User: The target is the phosphocarrier protein HPr from Poribacteria bacterium.

Target sequence: MATSNVPLLHRLSFRSGSEVMVEKTVTVQNVSGLDMQTAAMIAENSGRFQADIYLQQGSMRANAKSVMGVMMLAARRGSELTIIANGEDEEIAMVRMESLLTEAFEVEVTSP

Starting antibody Fv, numbered sequentially along each chain: VH: QVQLVQSGAEVKKTGSSVKVSCKASGYTFTLLLIHWVRQAPGQALEWMGHFRIYRDTTKYNDKFKGRVTLTVDRSMSTAYMELSSLRSEDTAMYYCKTLAYTSTYWGQGTMVTVSS VL: DIVMTQSPDSLAVSLGERATINCKSSQSLYNSESGKNKLTWYQQKPGQPPKLLIYWGSTLASGVPDRFSGSGSGTDFTLTISSLQAEDVAVYYCQNGPPDVLTFGQGTKVEIK

Predicted starting complex, target first:
């Protein structure tokens, strides 16, 4: 692992009269896109962070901590999503969310 | 587990400066936000400011009016808080803190005593 | 600037009894985008740094006994210890914060009656 491997890019989004947040655009790598299983995994993992975390596709923004919200984006493999994190642990959250969305998560089927 | 280890207690004269260190381990240093919080004896917690290491940005409590300077040494995974023009009311326990994975991690505290 | 006001300043409770601590903010801590109240509770014992108890107003931090609970919304929040234990003698602080700024209440000292 590279000693300087920090995948988070310097991108800042400002809210009117509010704090700086981080954002990064990624391409969905999951074969099935954001299906129920993947959305549940995203919601569970994003729930580990104090930061607010959103996924945005075009003008649609979903709470990454909501399974239903994530599924309603209907993102397919190859779709571009913008991850937005805002909170004390926003940088850590960004690294984790990027990993979740850019890794091909497939369940290995093992026959008994 | 993130661990924050602070430098030892200091005794300072009014008008001087103090620099407290906070060495972080157990997670990637550049992804942390390090807060500095102090507590005078018998008093409430008081936020002094923070350093967002990845962004290389700081934010300060205006109460201190530029007396606080926060820095980091990335090669040593260490954050620093310098408080200048010390007054007797700056006598306090000084803490660094961070948040990772919904857990809060605090340094053990550095007692700074300011006397004339 | 948000002001955090706790009540009472001190509280004496018998072992096994319920302790209730209130925290009021001068502005709403509810964030409509996230649906969360940005309110944190800490416990601090003498000579120790603060320990996280509750975040988002009501979410129990990892490793915290379930006798602790948080409730309330907007400007009014409550920390409850359902059955006080000897190890719960401490000062309790509420804290608000936009994502990266912290404002603390003045603290509530809890003692055994």

Expert: All structures and binding effects discussed here are predicted by computation, not measured.

User: The first trial is heavy-chain L31Q/L99I. What happens?

Expert: It is strongly disfavored by the calculation, so the starting design remains the template. Heavy-chain Leu31 rests on target Val95, and Leu99 on target Gln50, Glu88 and Asp89. The variant has no reliable pose. Added polarity at 31 or altered branching at 99 may spoil the fit, but the two cannot be separated.

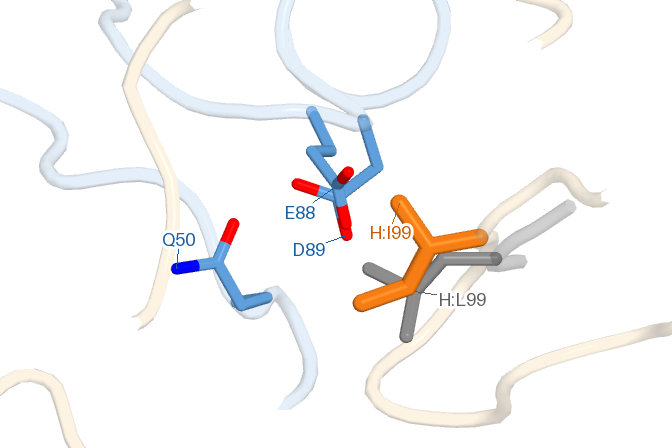
Heavy-chain L99I near target Gln50, Glu88 and Asp89, with the old side chain gray, the new one orange and target residues blue. These views use one predicted model apiece and draw its polar contacts as dashes; the description keeps to bonds found in a majority of the models.

User: What about heavy-chain T28D/Y101G?

Expert: This is expected to be a stronger binder and becomes the template. Heavy-chain position 28 makes no lasting contact as either residue. Tyr101 lies against target Phe49 and Ile92, whereas glycine only grazes target Arg48, Phe49, Gln50 and Asp89. Elsewhere, heavy-chain Tyr54 and Arg55 leave target His10 and Leu12, and light-chain Pro99 loses a backbone hydrogen bond to target Glu88. These losses do not explain the gain; perhaps glycine lets the loop settle more comfortably, though Asp28 may also contribute.

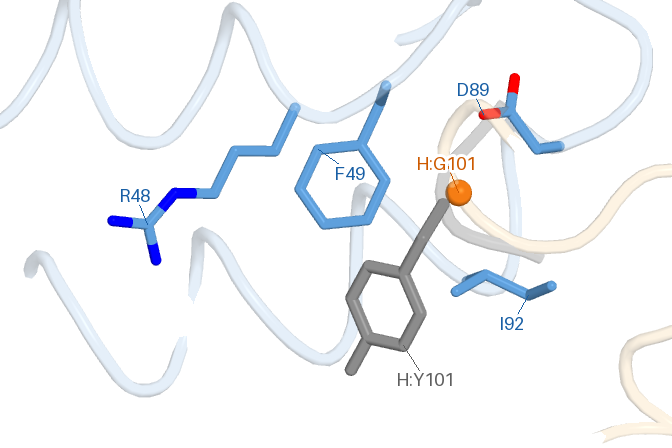
Heavy-chain Y101G beside target Arg48, Phe49, Asp89 and Ile92.

User: How does heavy-chain Y54D fare?

Expert: It is expected to be a much weaker binder. In the template, heavy-chain Tyr54 leans on target Phe14 and Glu91; with aspartate, no dependable pose emerges. Removing the ring and bringing a negative charge near a glutamate are both likely to hurt.

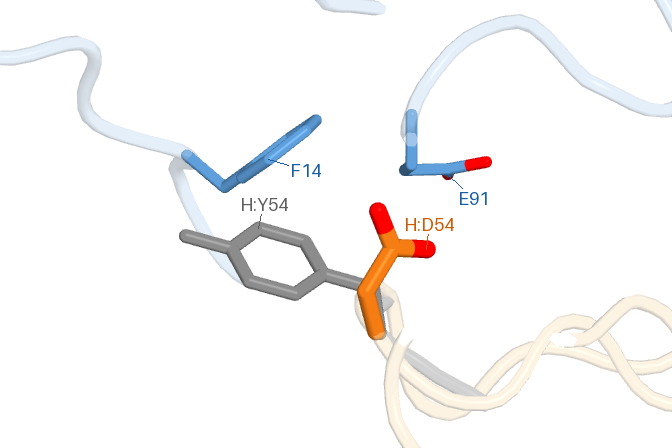
Heavy-chain Y54D with target Phe14 and Glu91.

User: And heavy-chain L31F/R52Y?

Expert: The calculation strongly disfavors the pair. Heavy-chain Arg52 forms salt bridges with target Glu90 and Glu91 and a hydrogen bond to the target's Gly87 backbone, while Leu31 sits against target Glu91 and Val95. The variant cannot be placed with confidence. Tyrosine lacks the charge for those bridges, and phenylalanine may crowd the helix.

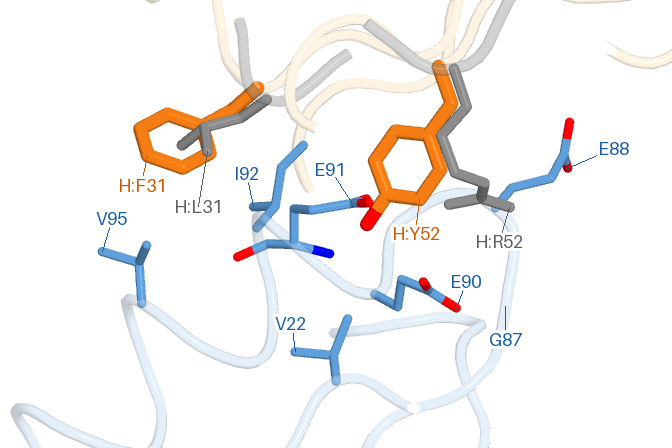
Heavy-chain R52Y and L31F near target Gly87, Glu90, Glu91 and Val95.

User: What does heavy-chain R55N with light-chain N31R do?

Expert: A much weaker binder is expected. Heavy-chain Arg55 contacts target Phe14 and also pairs with target Glu90 and Glu91, while light-chain Asn31 just brushes target Asp52 and Tyr54. The new pose is too uncertain to read. Losing a positive charge by the glutamates is a plausible cause, but the bulky light-chain arginine could also interfere.

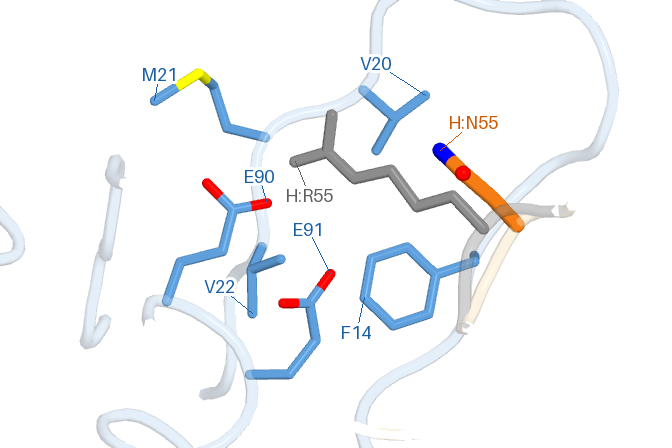
Heavy-chain R55N near target Phe14, Glu90 and Glu91.

User: Suppose heavy-chain R52Y is combined with light-chain S34R?

Expert: That is heavily disfavored by the calculation, with no trustworthy pose. Light-chain Ser34 fits against target Asp52, where arginine might seem a good partner. Any such benefit does not rescue a design lacking the salt bridges of heavy-chain Arg52, and the longer side chain may itself be a poor fit.

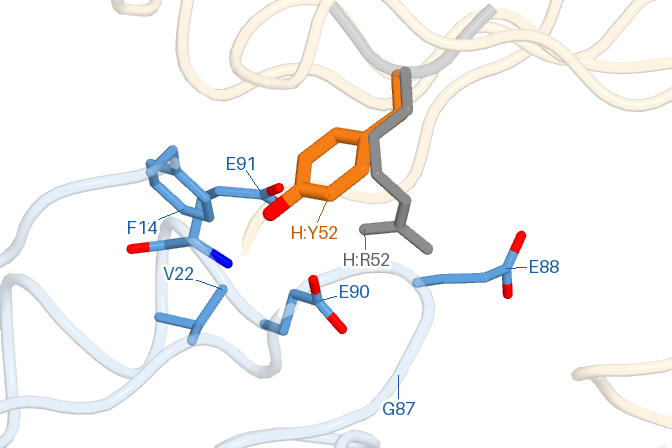
Heavy-chain R52Y near target Gly87, Glu88, Glu90 and Glu91.

User: How about heavy-chain L32F/G101F?

Expert: This is expected to be a far weaker binder. Heavy-chain Leu32 skims target Ile92, and Gly101 lies lightly against target Arg48, Phe49, Gln50 and Asp89. With both rings added, the pose becomes unreliable. Crowding is possible, although the starting design does accommodate tyrosine at 101, so size there is not the whole explanation.

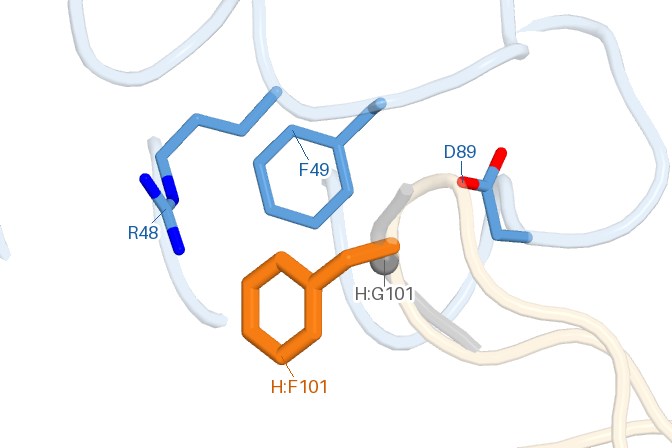
Heavy-chain G101F beside target Arg48, Phe49 and Asp89.

User: What comes of heavy-chain R52L with light-chain K38R?

Expert: The calculation disfavors it by a wide margin and finds no convincing pose. Light-chain Lys38 forms a salt bridge with target Asp52, which arginine could in principle keep. Leucine at heavy-chain 52 can neither pair with target Glu90 and Glu91 nor hydrogen-bond to the Gly87 backbone, making it the likelier cause.

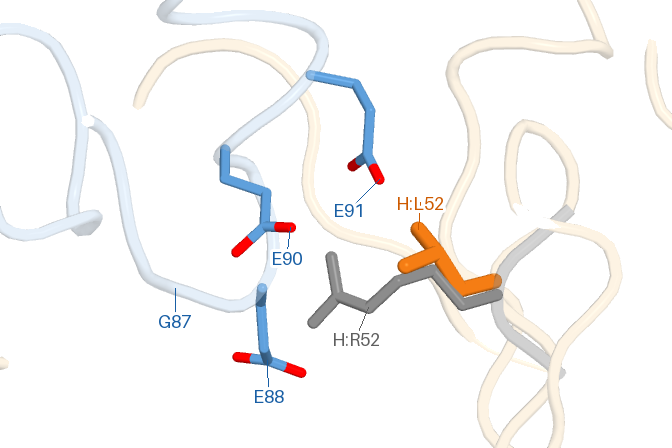
Heavy-chain R52L with target Gly87, Glu88, Glu90 and Glu91.

User: And heavy-chain L33R/R55M?

Expert: Predicted binding is about unchanged, so the template stays. Heavy-chain Met55 gives up arginine's salt bridges and only grazes target Glu91. Meanwhile Arg33 keeps leucine's contact with target Glu88 and takes up bridges to Glu90 and Glu91. The pose shifts: heavy-chain Arg52 loses its hydrogen bond to target Gly87 and its packing on Glu90, while light-chain Trp56 gains a hydrogen bond to the target's Gln50 backbone. It seems that positive charge can reach the glutamates from more than one position.

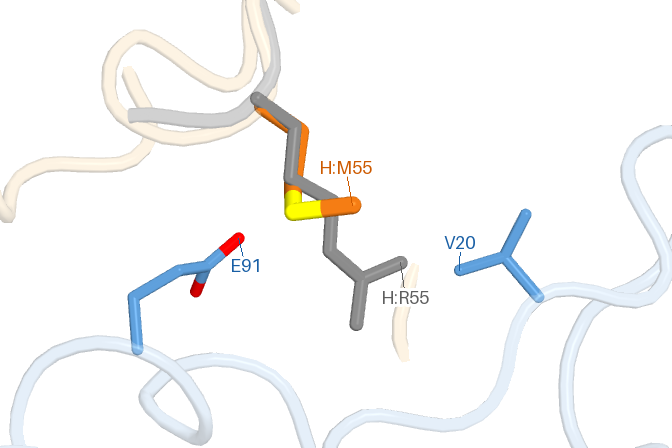
Heavy-chain R55M near target Val20 and Glu91.

User: What is the effect of heavy-chain Y27L/L32Y?

Expert: The calculation rates it level with the template, and it is not adopted. Heavy-chain Tyr27 covers target Ile92; Leu27 loses that contact, but Tyr32 supplies one. Heavy-chain Leu31 also reaches target Ile92, and Arg55 meets target Val20. One ring apparently substitutes for another on this hydrophobic spot, so an aromatic residue at 32 can be tolerated.

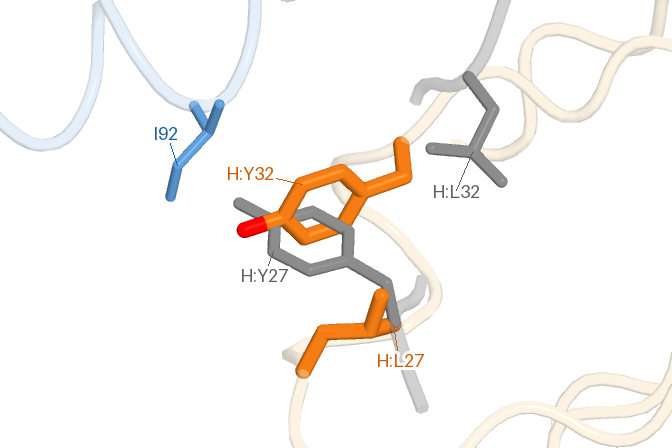
Heavy-chain Y27L and L32Y around target Ile92.

User: What about heavy-chain L32N/R52P?

Expert: It is expected to be a much weaker binder, and no credible pose is found. Asparagine puts a polar group where heavy-chain Leu32 brushes target Ile92. Proline removes Arg52's links to target Gly87, Glu90 and Glu91 and may distort the loop. Every replacement of Arg52 so far accompanies a large predicted loss, which suggests it is an anchor, though none is made alone.

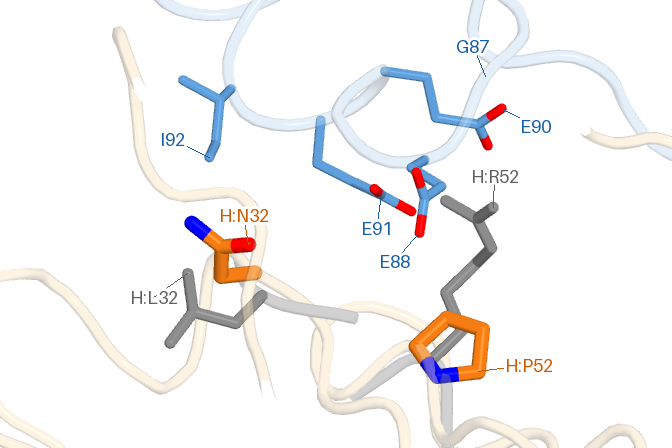
Heavy-chain R52P and L32N near target Gly87, Glu90, Glu91 and Ile92.

User: How does heavy-chain T102L do?

Expert: It is favored by the calculation and becomes the template. Heavy-chain Thr102 makes only glancing contact with target Gly47, Arg48, Phe49 and Gln50, whereas leucine settles against the last three. This single replacement owns the gain, probably because a longer nonpolar side chain covers the phenylalanine and the carbon stems of its neighbors.

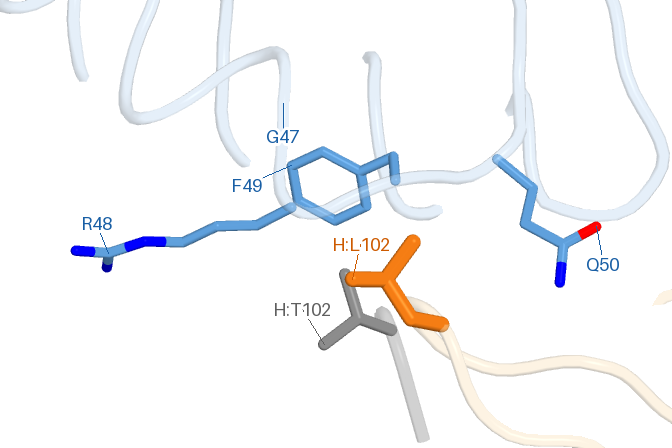
Heavy-chain T102L beside target Gly47, Arg48, Phe49 and Gln50.

User: And heavy-chain L99H with light-chain W56N?

Expert: A weaker binder is expected. Heavy-chain His99 keeps leucine's contacts with target Gln50 and Glu88 but not Asp89, and light-chain Asn56 loses tryptophan's hold on target Gln50. The pose moves, taking heavy-chain Leu102 and light-chain Tyr55 off that glutamine and breaking the salt bridge from heavy-chain Lys97 to target Glu88. A new backbone hydrogen bond from heavy-chain Gly101 to target Asp89 apparently cannot compensate.

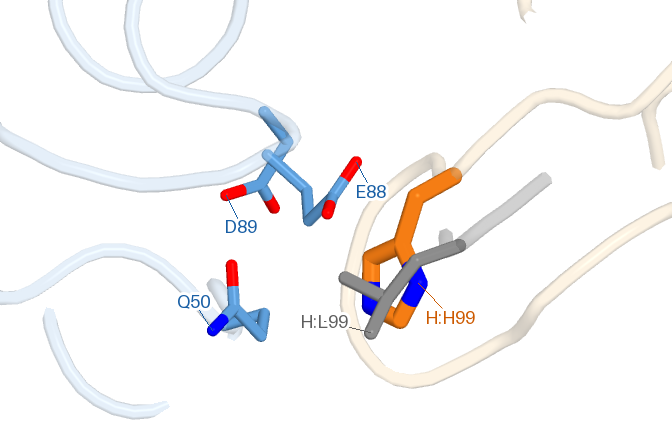
Heavy-chain L99H with target Gln50, Glu88 and Asp89.

User: What happens with light-chain E33Y/W56Q?

Expert: The calculation strongly disfavors it. Light-chain Tyr33 still rests on target Tyr54 but lacks glutamate's salt bridge to target Arg61. Gln56 merely brushes target Gln50 and Lys65, where tryptophan lies firmly against Gln50. Light-chain Asn31 gains a hydrogen bond to target Asp52, yet the lost charge pair and broad ring probably matter more.

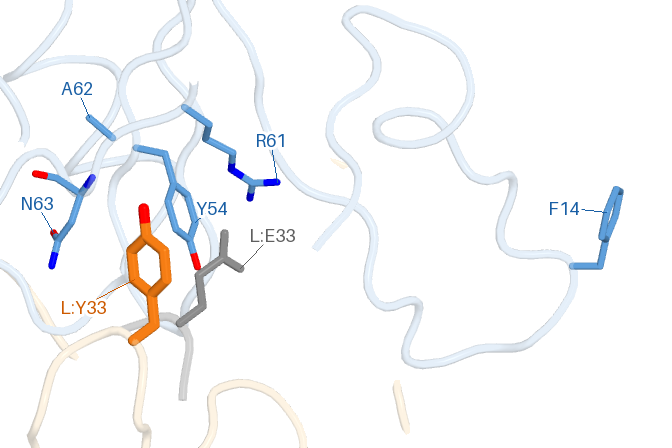
Light-chain E33Y near target Tyr54, Arg61 and Asn63.

User: How about light-chain N31F/P99Y?

Expert: The predicted result is essentially a tie, and the template is kept. Light-chain Phe31 loses asparagine's faint contacts with target Asp52 and Tyr54. Tyr99 only skims target Glu88, where proline sits against Gly87 and Glu88. Heavy-chain Leu99 gains a backbone hydrogen bond to target Glu88, while light-chain Ser34 comes away from target Asp52. Neither ring finds a surface to cover, and the small changes may cancel.

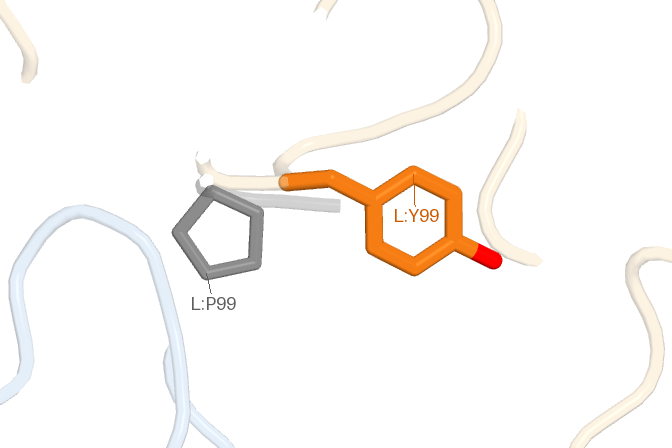
Light-chain P99Y, with no target residue close enough to be drawn.

User: What does heavy-chain A100V with light-chain G97I give?

Expert: It is expected to be a stronger binder and becomes the template. Heavy-chain Val100 packs against target Ile92, which alanine scarcely reaches, and light-chain Ile97 meets target Gln50, where glycine has no steady contact. Heavy-chain Arg52 adds a hydrogen bond to the target's Glu88 backbone. In exchange, heavy-chain His35 and Leu99 stop packing on target Glu88, and light-chain Tyr55 leaves target Gln50. Both replacements plausibly fill gaps with nonpolar bulk, but their shares are unknown.

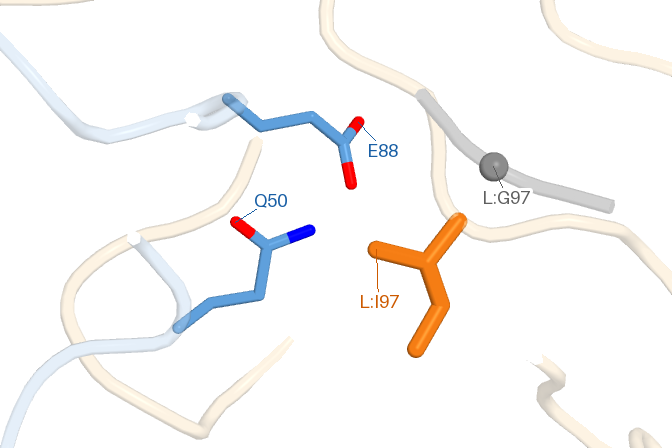
Light-chain G97I near target Gln50 and Glu88.

User: And light-chain P99Q?

Expert: Predicted binding hardly changes, so it is not carried forward. Light-chain Pro99 now only grazes target Asn86 and Gly87, and glutamine only Asn86. The position appears peripheral in this template.

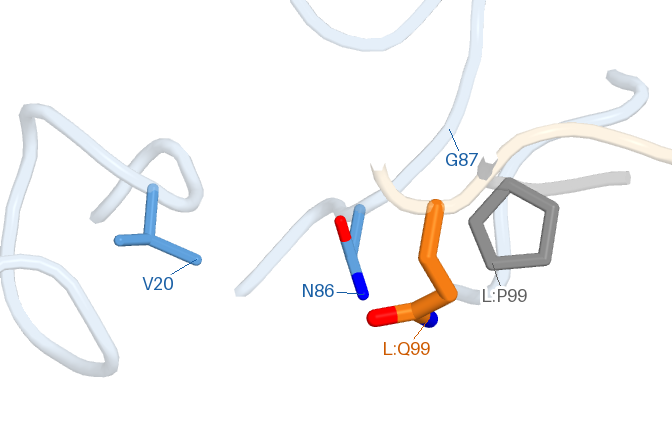
Light-chain P99Q near target Val20, Asn86 and Gly87.

User: Which design comes out best overall?

Expert: The one carrying heavy-chain T28D/A100V/Y101G/T102L and light-chain G97I. It is expected to be a much stronger binder than the start, and its interface is predicted with confidence.

Its sequence: VH: QVQLVQSGAEVKKTGSSVKVSCKASGYDFTLLLIHWVRQAPGQALEWMGHFRIYRDTTKYNDKFKGRVTLTVDRSMSTAYMELSSLRSEDTAMYYCKTLVGLSTYWGQGTMVTVSS VL: DIVMTQSPDSLAVSLGERATINCKSSQSLYNSESGKNKLTWYQQKPGQPPKLLIYWGSTLASGVPDRFSGSGSGTDFTLTISSLQAEDVAVYYCQNIPPDVLTFGQGTKVEIK

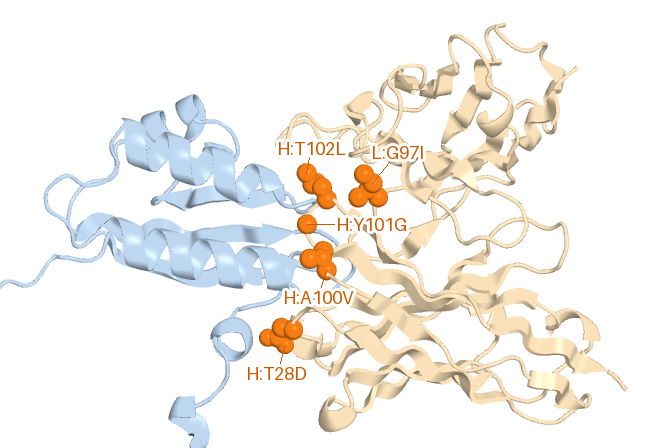
The whole final complex, with the target pale blue, the binder pale orange and side chains that differ from the start as orange spheres.

User: What does this target want from a binder?

Expert: The predictions favor positive charge facing its acidic stretch. Heavy-chain Arg52 and Arg55 pair with target Glu90 and Glu91, although Arg33 appears able to stand in for Arg55. Heavy-chain Lys97 and His35 hold target Glu88, and aromatic heavy-chain Tyr54 rests on target Glu91. On the other side, light-chain Lys38 and Ser34 meet target Asp52, and acidic light-chain Glu33 pairs with target Arg61.

They also favor close nonpolar packing: heavy-chain Tyr27 and Val100 on target Ile92, heavy-chain Leu31 on target Val95, and heavy-chain Leu102 along target Arg48 to Gln50. That glutamine is further enclosed by heavy-chain Leu99 and light-chain Trp56 and Ile97. Glycine at heavy-chain 101 accompanies a predicted gain, while light-chain 99 tolerates varied side chains.

The clearest thing the predictions warn against is aspartate at heavy-chain 54. Judging from paired replacements, they also discourage removing heavy-chain Arg52, changing heavy-chain Leu31 or Leu99, restoring a ring at heavy-chain 101, giving up the charge of light-chain Glu33, and trading light-chain Trp56 for a smaller polar residue.